Side-chain changes in a nanobody against Sphingomonas RadC

The target was the DNA repair protein RadC from Sphingomonas, possibly a single domain of it.

Target sequence: MPDWPRDAATSLPPPFHSLGRLPREVAVTLYLNKDGVRVGSRHFMSDRRESVDVSVRLLVSDVLALNAAGVLLAHNHPRGDHRPSGEDLRFTRRLFATLETIGVRLLDHYVVAPGGWTSFREEGLL

Starting nanobody, numbered sequentially along the chain: ELQLVESGGGLVQAGGSLTVSCAASGRGFLVGRMGWSRQAPGKERELVAVIGHFGDTNYADTVKGRFTISRDNAKNTLYLQMNSLKPEDTAMYYCAAKAYGFGGTLYWGQGTQVTVSG

A model of the two together, with the target as the first chain:
Amino acid sequence: MPDWPRDAATSLPPPFHSLGRLPREVAVTLYLNKDGVRVGSRHFMSDRRESVDVSVRLLVSDVLALNAAGVLLAHNHPRGDHRPSGEDLRFTRRLFATLETIGVRLLDHYVVAPGGWTSFREEGLL
Amino acid sequence: ELQLVESGGGLVQAGGSLTVSCAASGRGFLVGRMGWSRQAPGKERELVAVIGHFGDTNYADTVKGRFTISRDNAKNTLYLQMNSLKPEDTAMYYCAAKAYGFGGTLYWGQGTQVTVSG
Repeated sequence: MPDWPRDAATSLPPPFHSLGRLPREVAVTLYLNKDGVRVGSRHFMSDRRESVDVSVRLLVSDVLALNAAGVLLAHNHPRGDHRPSGEDLRFTRRLFATLETIGVRLLDHYVVAPGGWTSFREEGLL
Repeated sequence: ELQLVESGGGLVQAGGSLTVSCAASGRGFLVGRMGWSRQAPGKERELVAVIGHFGDTNYADTVKGRFTISRDNAKNTLYLQMNSLKPEDTAMYYCAAKAYGFGGTLYWGQGTQVTVSG
């Protein structure tokens, strides 16, 4: 069977395309309603994901305010390695559990670097 | 599990137009990338077009300018508008999709036949 090309243009949401070029760690959430329409987004500094209560609180606040059904998350690694860190794994599991409690899906988490990107869902990490 | 059902295939004269559709269904997830592949008799299946959830597209060179892929995310339906059809476009057309929340698994439909005569 033919494989689909693994290109960023069709694989990643447009706001995630340029993350690999940023000199600082940034996280971006996209909020989608039940019909798959983007209803909002938010940028975070990478350090704030480690302050889980504040960051998760803000994400949940966004989700509730926007009546979102799903969340797409990405962050970048400025130094070229798109492998998720242990901290990325722990945060993602906590976020996933929190969103599930309120009936919202964490659809995927992408790690983006200059040399490529990793999907948590493709790697079986989510 | 994601299920895909194609429709709209048929017989059309060379130079004519045809739209094929693909309805996606499944519980508890959102459809990500969708696309069309085709397989002519005696040939390998080839990619025709892919569309991302947010509308970005990619086309095979053999169909650029003649085919348009589009999607309706509210209905989870994929379309392929085929114009200026040629006999070499004759093939079984398969819908494919990846769903958010199911990793990289590519799901396929059963196909719809397009036959271009003349």

Every structure and effect described here was computed from a structure prediction, and none was measured.

The L30I, V50L, A96R variant of the binder lost predicted affinity relative to the start. Binder L30 in CDR1 had rested against target G36 and L107, while binder V50 and A96 both met target W4. The variant could not be placed reliably on the target. Arginine may have crowded the tryptophan, but no single change could be blamed.

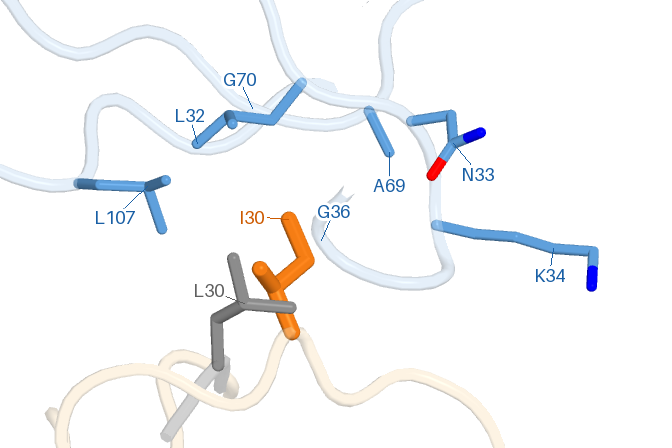
L30I near target G36 and L107, with the old side chain gray, the new one orange and target residues blue. Each close-up shows one of several predicted models, with close polar atoms joined by dashes; some don't hold up in repeat predictions, and the text doesn't count them.

In CDR2 and CDR3, H53I, F54Y and G101Y together weakened predicted binding. Binder H53 had hydrogen-bonded to the backbone of target G36, F54 had sat among target P13, P14, L32 and L72, and the G101 backbone had bonded to target R121. No dependable complex emerged. Isoleucine cannot make histidine's hydrogen bond, and a hydroxyl may have suited the nonpolar patch poorly.

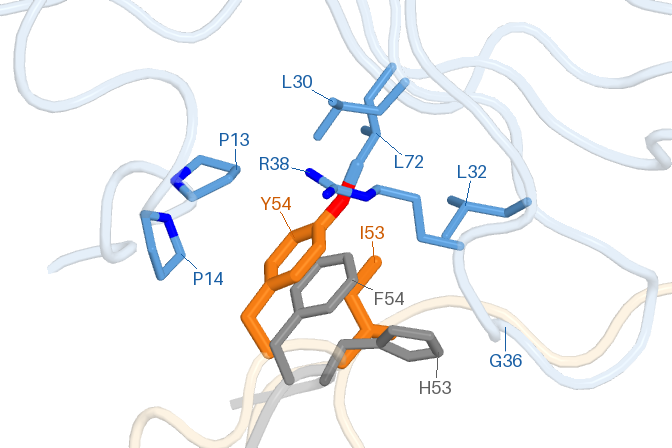
F54Y and H53I beside target P13, P14, L32, G36 and L72.

A quick pass on F29Y with F102Q suggested that they hurt modelled binding. The two binder phenylalanines had only grazed target R105 and R121, respectively. Those slight contacts did not explain the loss, and the variant's placement was uncertain.

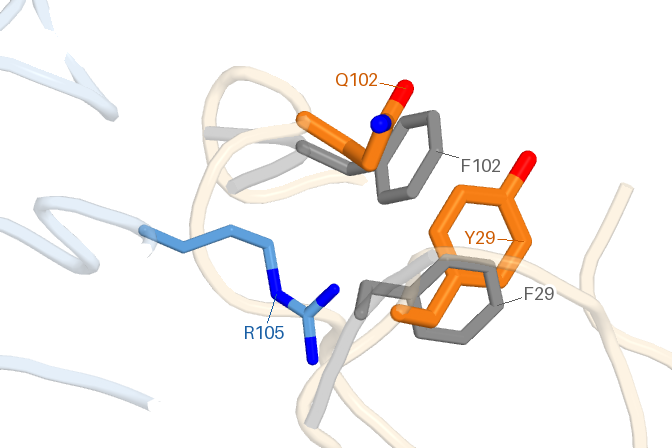
F102Q and F29Y laid onto the starting pose, with target R105.

Had H53Y and G101Q been adopted, the target would have been held more weakly, according to the prediction. The binder positions facing target G36 and R121 both became bulkier, and no clear binding geometry remained. Tyrosine may have been too long to reproduce histidine's bond, or CDR3 may have missed glycine's flexibility.

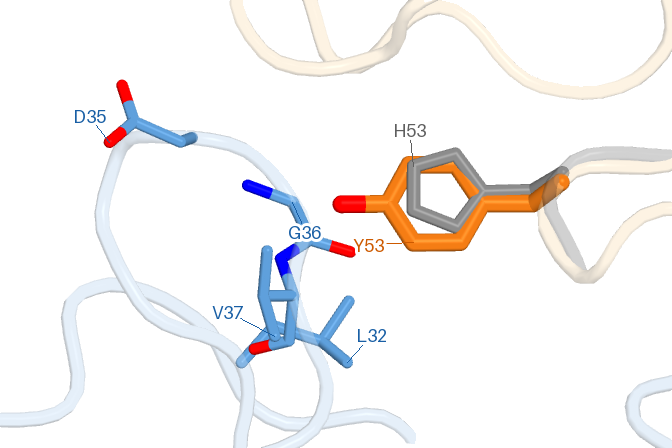
H53Y overlaid on the starting pose near target L32, D35, G36 and V37.

With A96G and G104P, the binder's computed affinity fell. Within CDR3, glycine removed the methyl group that had touched target W4, and proline constrained a position at the edge of target E122. Either could have mattered, but the modelled complex was too uncertain to say.

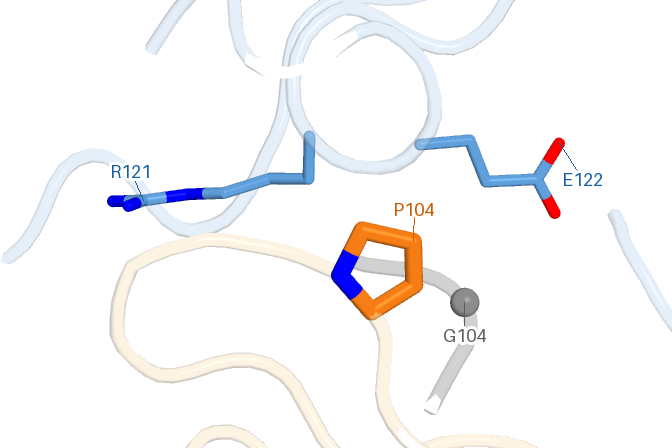
G104P superimposed on the starting pose beside target R121 and E122.

After V50L and T57E, the binder showed a predicted loss in affinity relative to the current lead, still the starting design. In CDR2, V50 had leaned on target W4, and T57 had brushed target T10. Extra bulk or a new charge may have fitted badly there, though the new contacts could not be trusted.

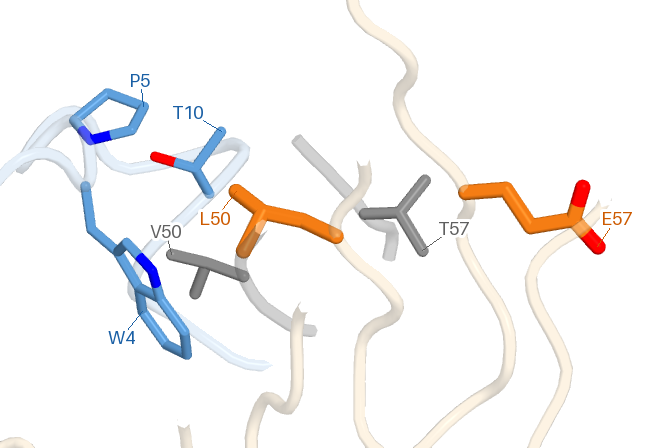
V50L and T57E with target W4, P5 and T10.

The L30I, F54M, T57V variant lost modelled affinity and had no well-defined placement. It reshaped the side chain against target G36 and L107, removed the ring beside target P13 and P14, and dropped a hydroxyl near target T10. All three replacements were nonpolar, which suggested that hydrophobicity alone was not enough.

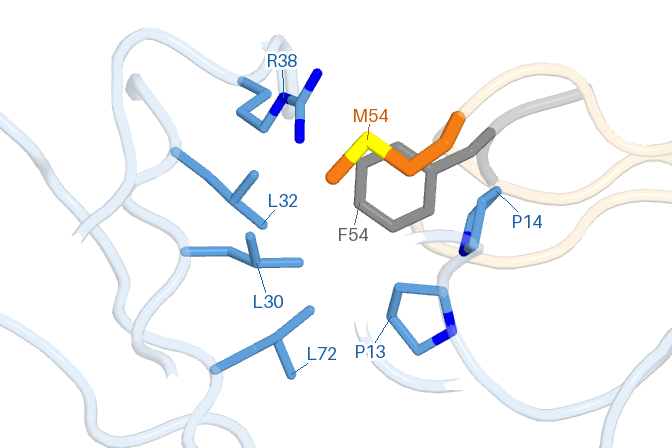
F54M among target P13, P14, L32 and L72.

In CDR1, L30H alone weakened predicted binding. Binder L30 had covered target G36 and L107, and the more polar histidine was probably a poorer partner for that surface. Its own contacts could not be assigned reliably.

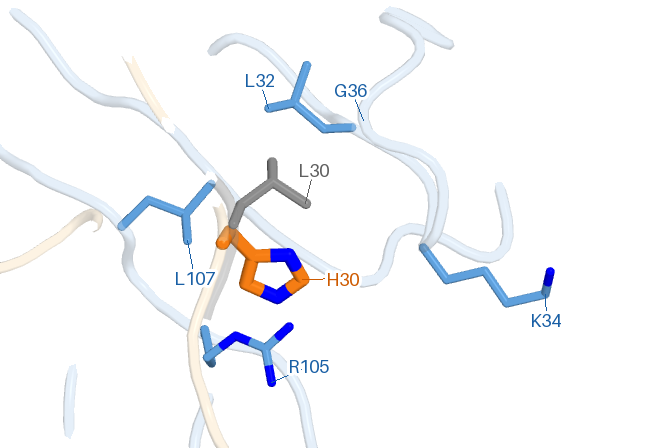
L30H laid onto the starting pose near target G36, R105 and L107.

At first pass, L30F with Y100K seemed to help predicted binding greatly, and this variant became the current lead. Binder F30 kept leucine's contacts with target G36 and L107 and also reached L32, N33, A69 and G70. Binder K100 gave up tyrosine's contacts with target L72 and L107 and only skimmed R121. Binder F102 now met both of those leucines and formed a backbone-to-backbone hydrogen bond with L107, while binder G101 lost its bond to target R121. The broad nonpolar ring at position 30 was the likelier source of the gain, although it was not tested alone.

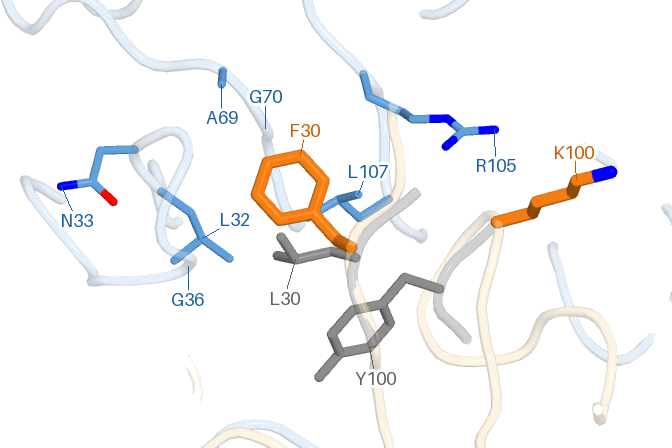
L30F and Y100K with target L32, N33, G36, A69, G70 and L107.

Had K100Y and G103P been adopted, the predicted hold on the target would have been about equally tight, so the current lead stayed. Binder Y100 regained target L72 and L107, while F102 let go of L72. Binder P103 lay against target R121 and E122 but lost glycine's backbone hydrogen bonds to D108 and E122, consistent with proline lacking an amide hydrogen. The gains and losses may have cancelled.

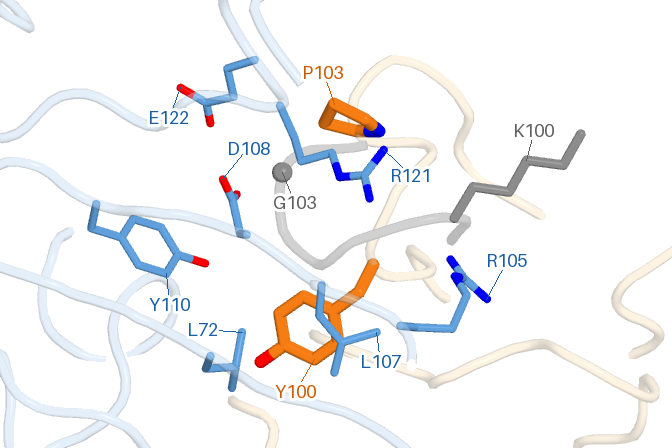
G103P and K100Y near target L72, L107, D108, R121 and E122.

With H53L, K100Y and G101E, computed affinity rose, and all three changes were carried into the current lead. Binder G101 had made only glancing contacts, whereas E101 lay along target R105 and formed a salt bridge with it. Binder Y100 met target L72, L107 and D108, and its backbone bonded to R121. Binder F30 traded target L32 and N33 for K34 and R105, and binder L53 lost histidine's bond to target G36. The charge pair and restored aromatic packing plausibly outweighed that loss.

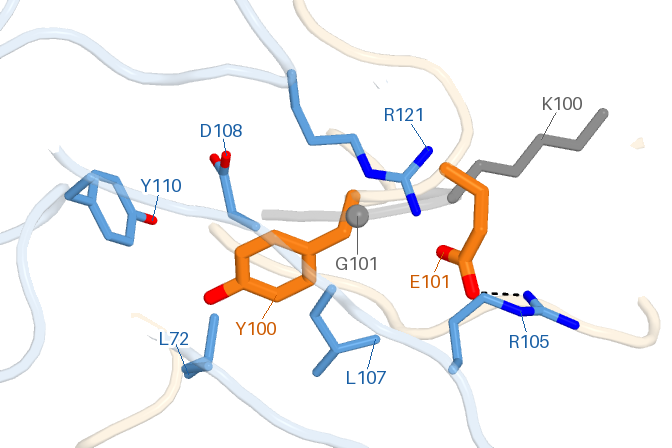
K100Y and G101E beside target L72, R105, L107, D108 and R121.

After F54Y, E101Y and L106N, the binder showed a large predicted loss against the current lead. These changes added a hydroxyl at the target's proline and leucine patch, removed the charge paired with target R105, and put a polar amide where leucine had met target W4. Each was a plausible cost, but no trustworthy complex was obtained.

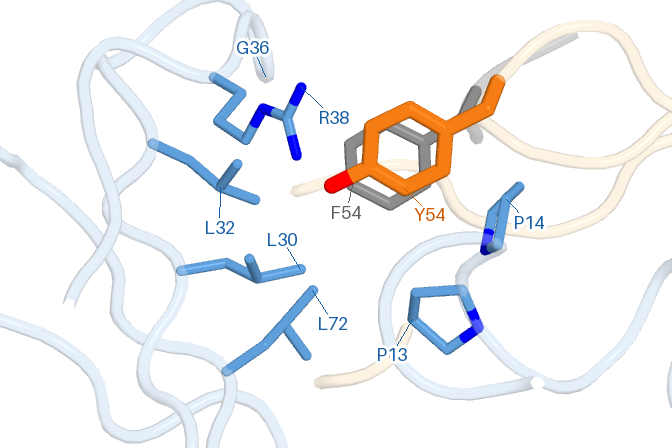
F54Y facing target P13, P14, L32 and L72.

The F54L, E101Q variant lost a great deal of predicted affinity. Binder L54 kept target L72 and picked up P15, but left P13, P14 and L32. Binder Q101 still lay against target R105, without the salt bridge. Binder R33 also exchanged hydrogen bonds to target P5 and T10 for a salt bridge with E122, so the disturbance appeared to spread beyond the changed positions.

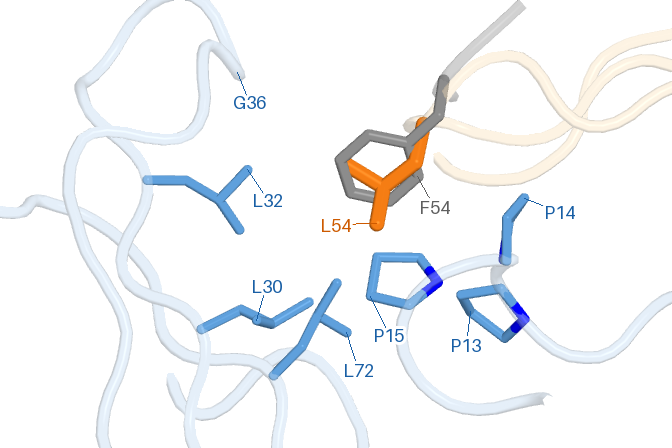
F54L with target P13, P14, P15, L32 and L72.

In CDR1 and CDR3, G28W, F30W and Y100S sharply weakened modelled binding and left the binder's position unresolved. The G28 backbone had bonded to target R105, while F30 and Y100 had shared target L107. The tryptophans may have been too large, and serine too small to cover target L72 and L107.

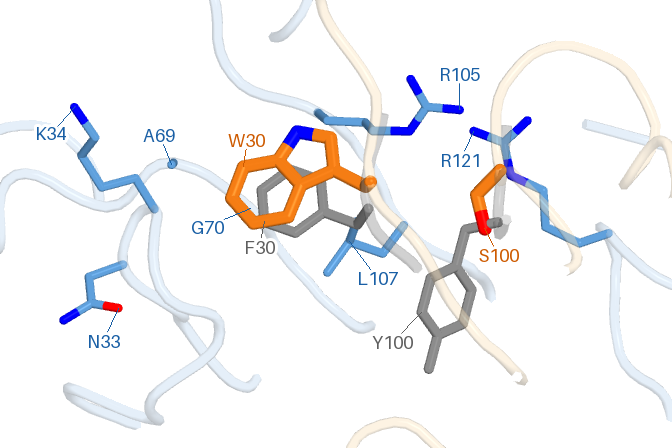
F30W and Y100S near target K34, A69, G70, R105 and L107.

A quick look at M34S suggested that it badly hurt predicted binding. Both methionine and serine at this CDR1 position made only marginal contact with target W4. Elsewhere, binder K98 lost its salt bridge to target D3, N58 its hydrogen bond to target D7, and F30 its contact with target K34. This position usually points into a nanobody's core, so the methionine may have been supporting the loops from beneath.

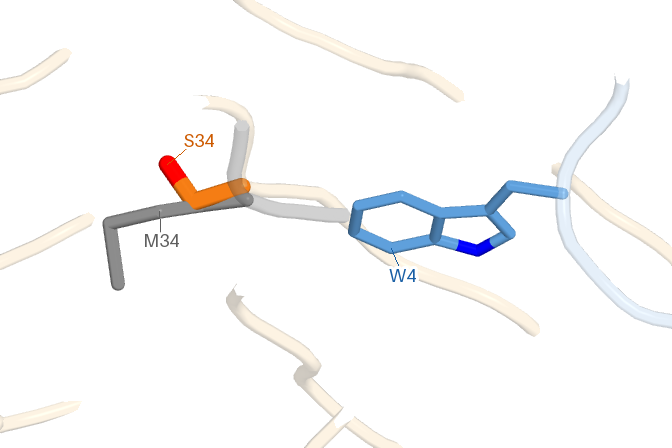
M34S beside target W4.

Had F54V been adopted, the target would have been held far more weakly in the model. Where binder F54 had nestled among target P13, P14, L32 and L72, valine scarcely reached P14, L32, G36 and R38, and the hydrogen bonds of binder R33 shifted. This single change isolated position 54 and suggested that a short, branched side chain could not span the patch.

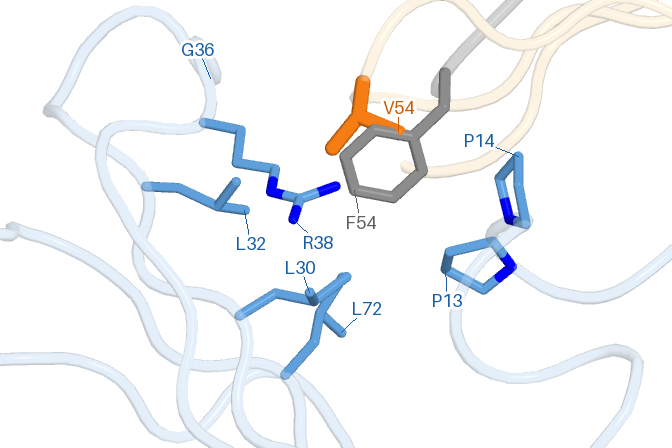
F54V with target P13, P14, L32, G36, R38 and L72.

With L53H, predicted affinity rose, and this variant became the current lead. Leucine had sat loosely near target L32, G36 and L72, whereas histidine again pressed against G36 and hydrogen-bonded to its backbone. Binder R33 gained a salt bridge to target D7, although N58 lost its bond to D7 and Y100 its links to target D108 and R121. The exposed backbone at G36 apparently favored a well-placed polar partner.

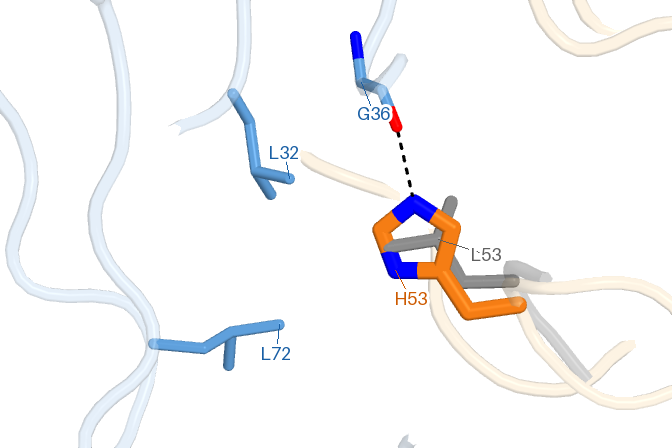
L53H near target L32, G36 and L72.

After M34F, the binder showed a large loss in computed affinity relative to the current lead. Like methionine, phenylalanine hardly reached target W4, so direct contact did not explain the result. Binder R33 lost its salt bridge to target D7 and its hydrogen bond to T10, and binder F30 came away from target R105. As with serine, altered packing beneath CDR1 was a reasonable inference.

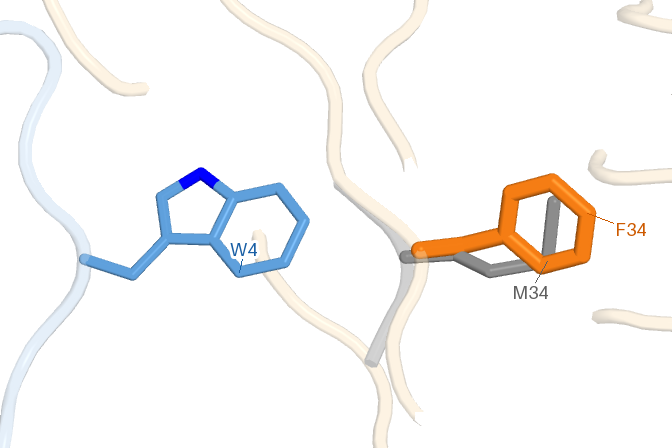
M34F next to target W4.

The best design overall was the lead obtained with L53H. Because positions 53 and 100 had returned to their original residues, it differed from the start only by L30F and G101E, and it was predicted to bind far better, with a confidently modelled interface.

Final nanobody: ELQLVESGGGLVQAGGSLTVSCAASGRGFFVGRMGWSRQAPGKERELVAVIGHFGDTNYADTVKGRFTISRDNAKNTLYLQMNSLKPEDTAMYYCAAKAYEFGGTLYWGQGTQVTVSG

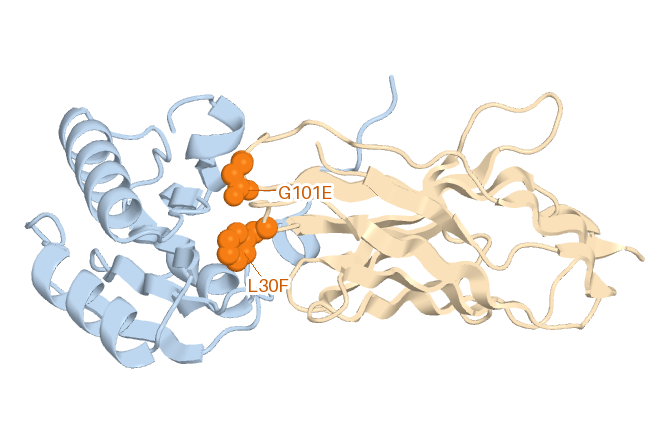
The whole final complex, with the target pale blue, the binder pale orange, and L30F and G101E as orange spheres.

For this target, the predictions favored aromatic rings on the nonpolar patches: binder F30 over target G36, A69 and L107, F54 across target P13, P14, L32 and L72, and, less decisively, Y100 against target L72 and L107. They also favored histidine at binder position 53 for the backbone of target G36, and glutamate at 101 opposite target R105, although neither E101 nor F30 was introduced alone. Target W4 stayed surrounded by binder R33, L47, V50, A96, K98 and L106, with R33 and K98 supplying positive charges for target D7 and D3.

The predictions argued against histidine at binder position 30, leucine at 53, valine at 54, and replacing M34 with either serine or phenylalanine, despite its minimal contact. Every variant that replaced F54, or altered V50, A96 or L106 around target W4, also scored worse, so keeping those residues looked safest, though most of that evidence came from combined changes.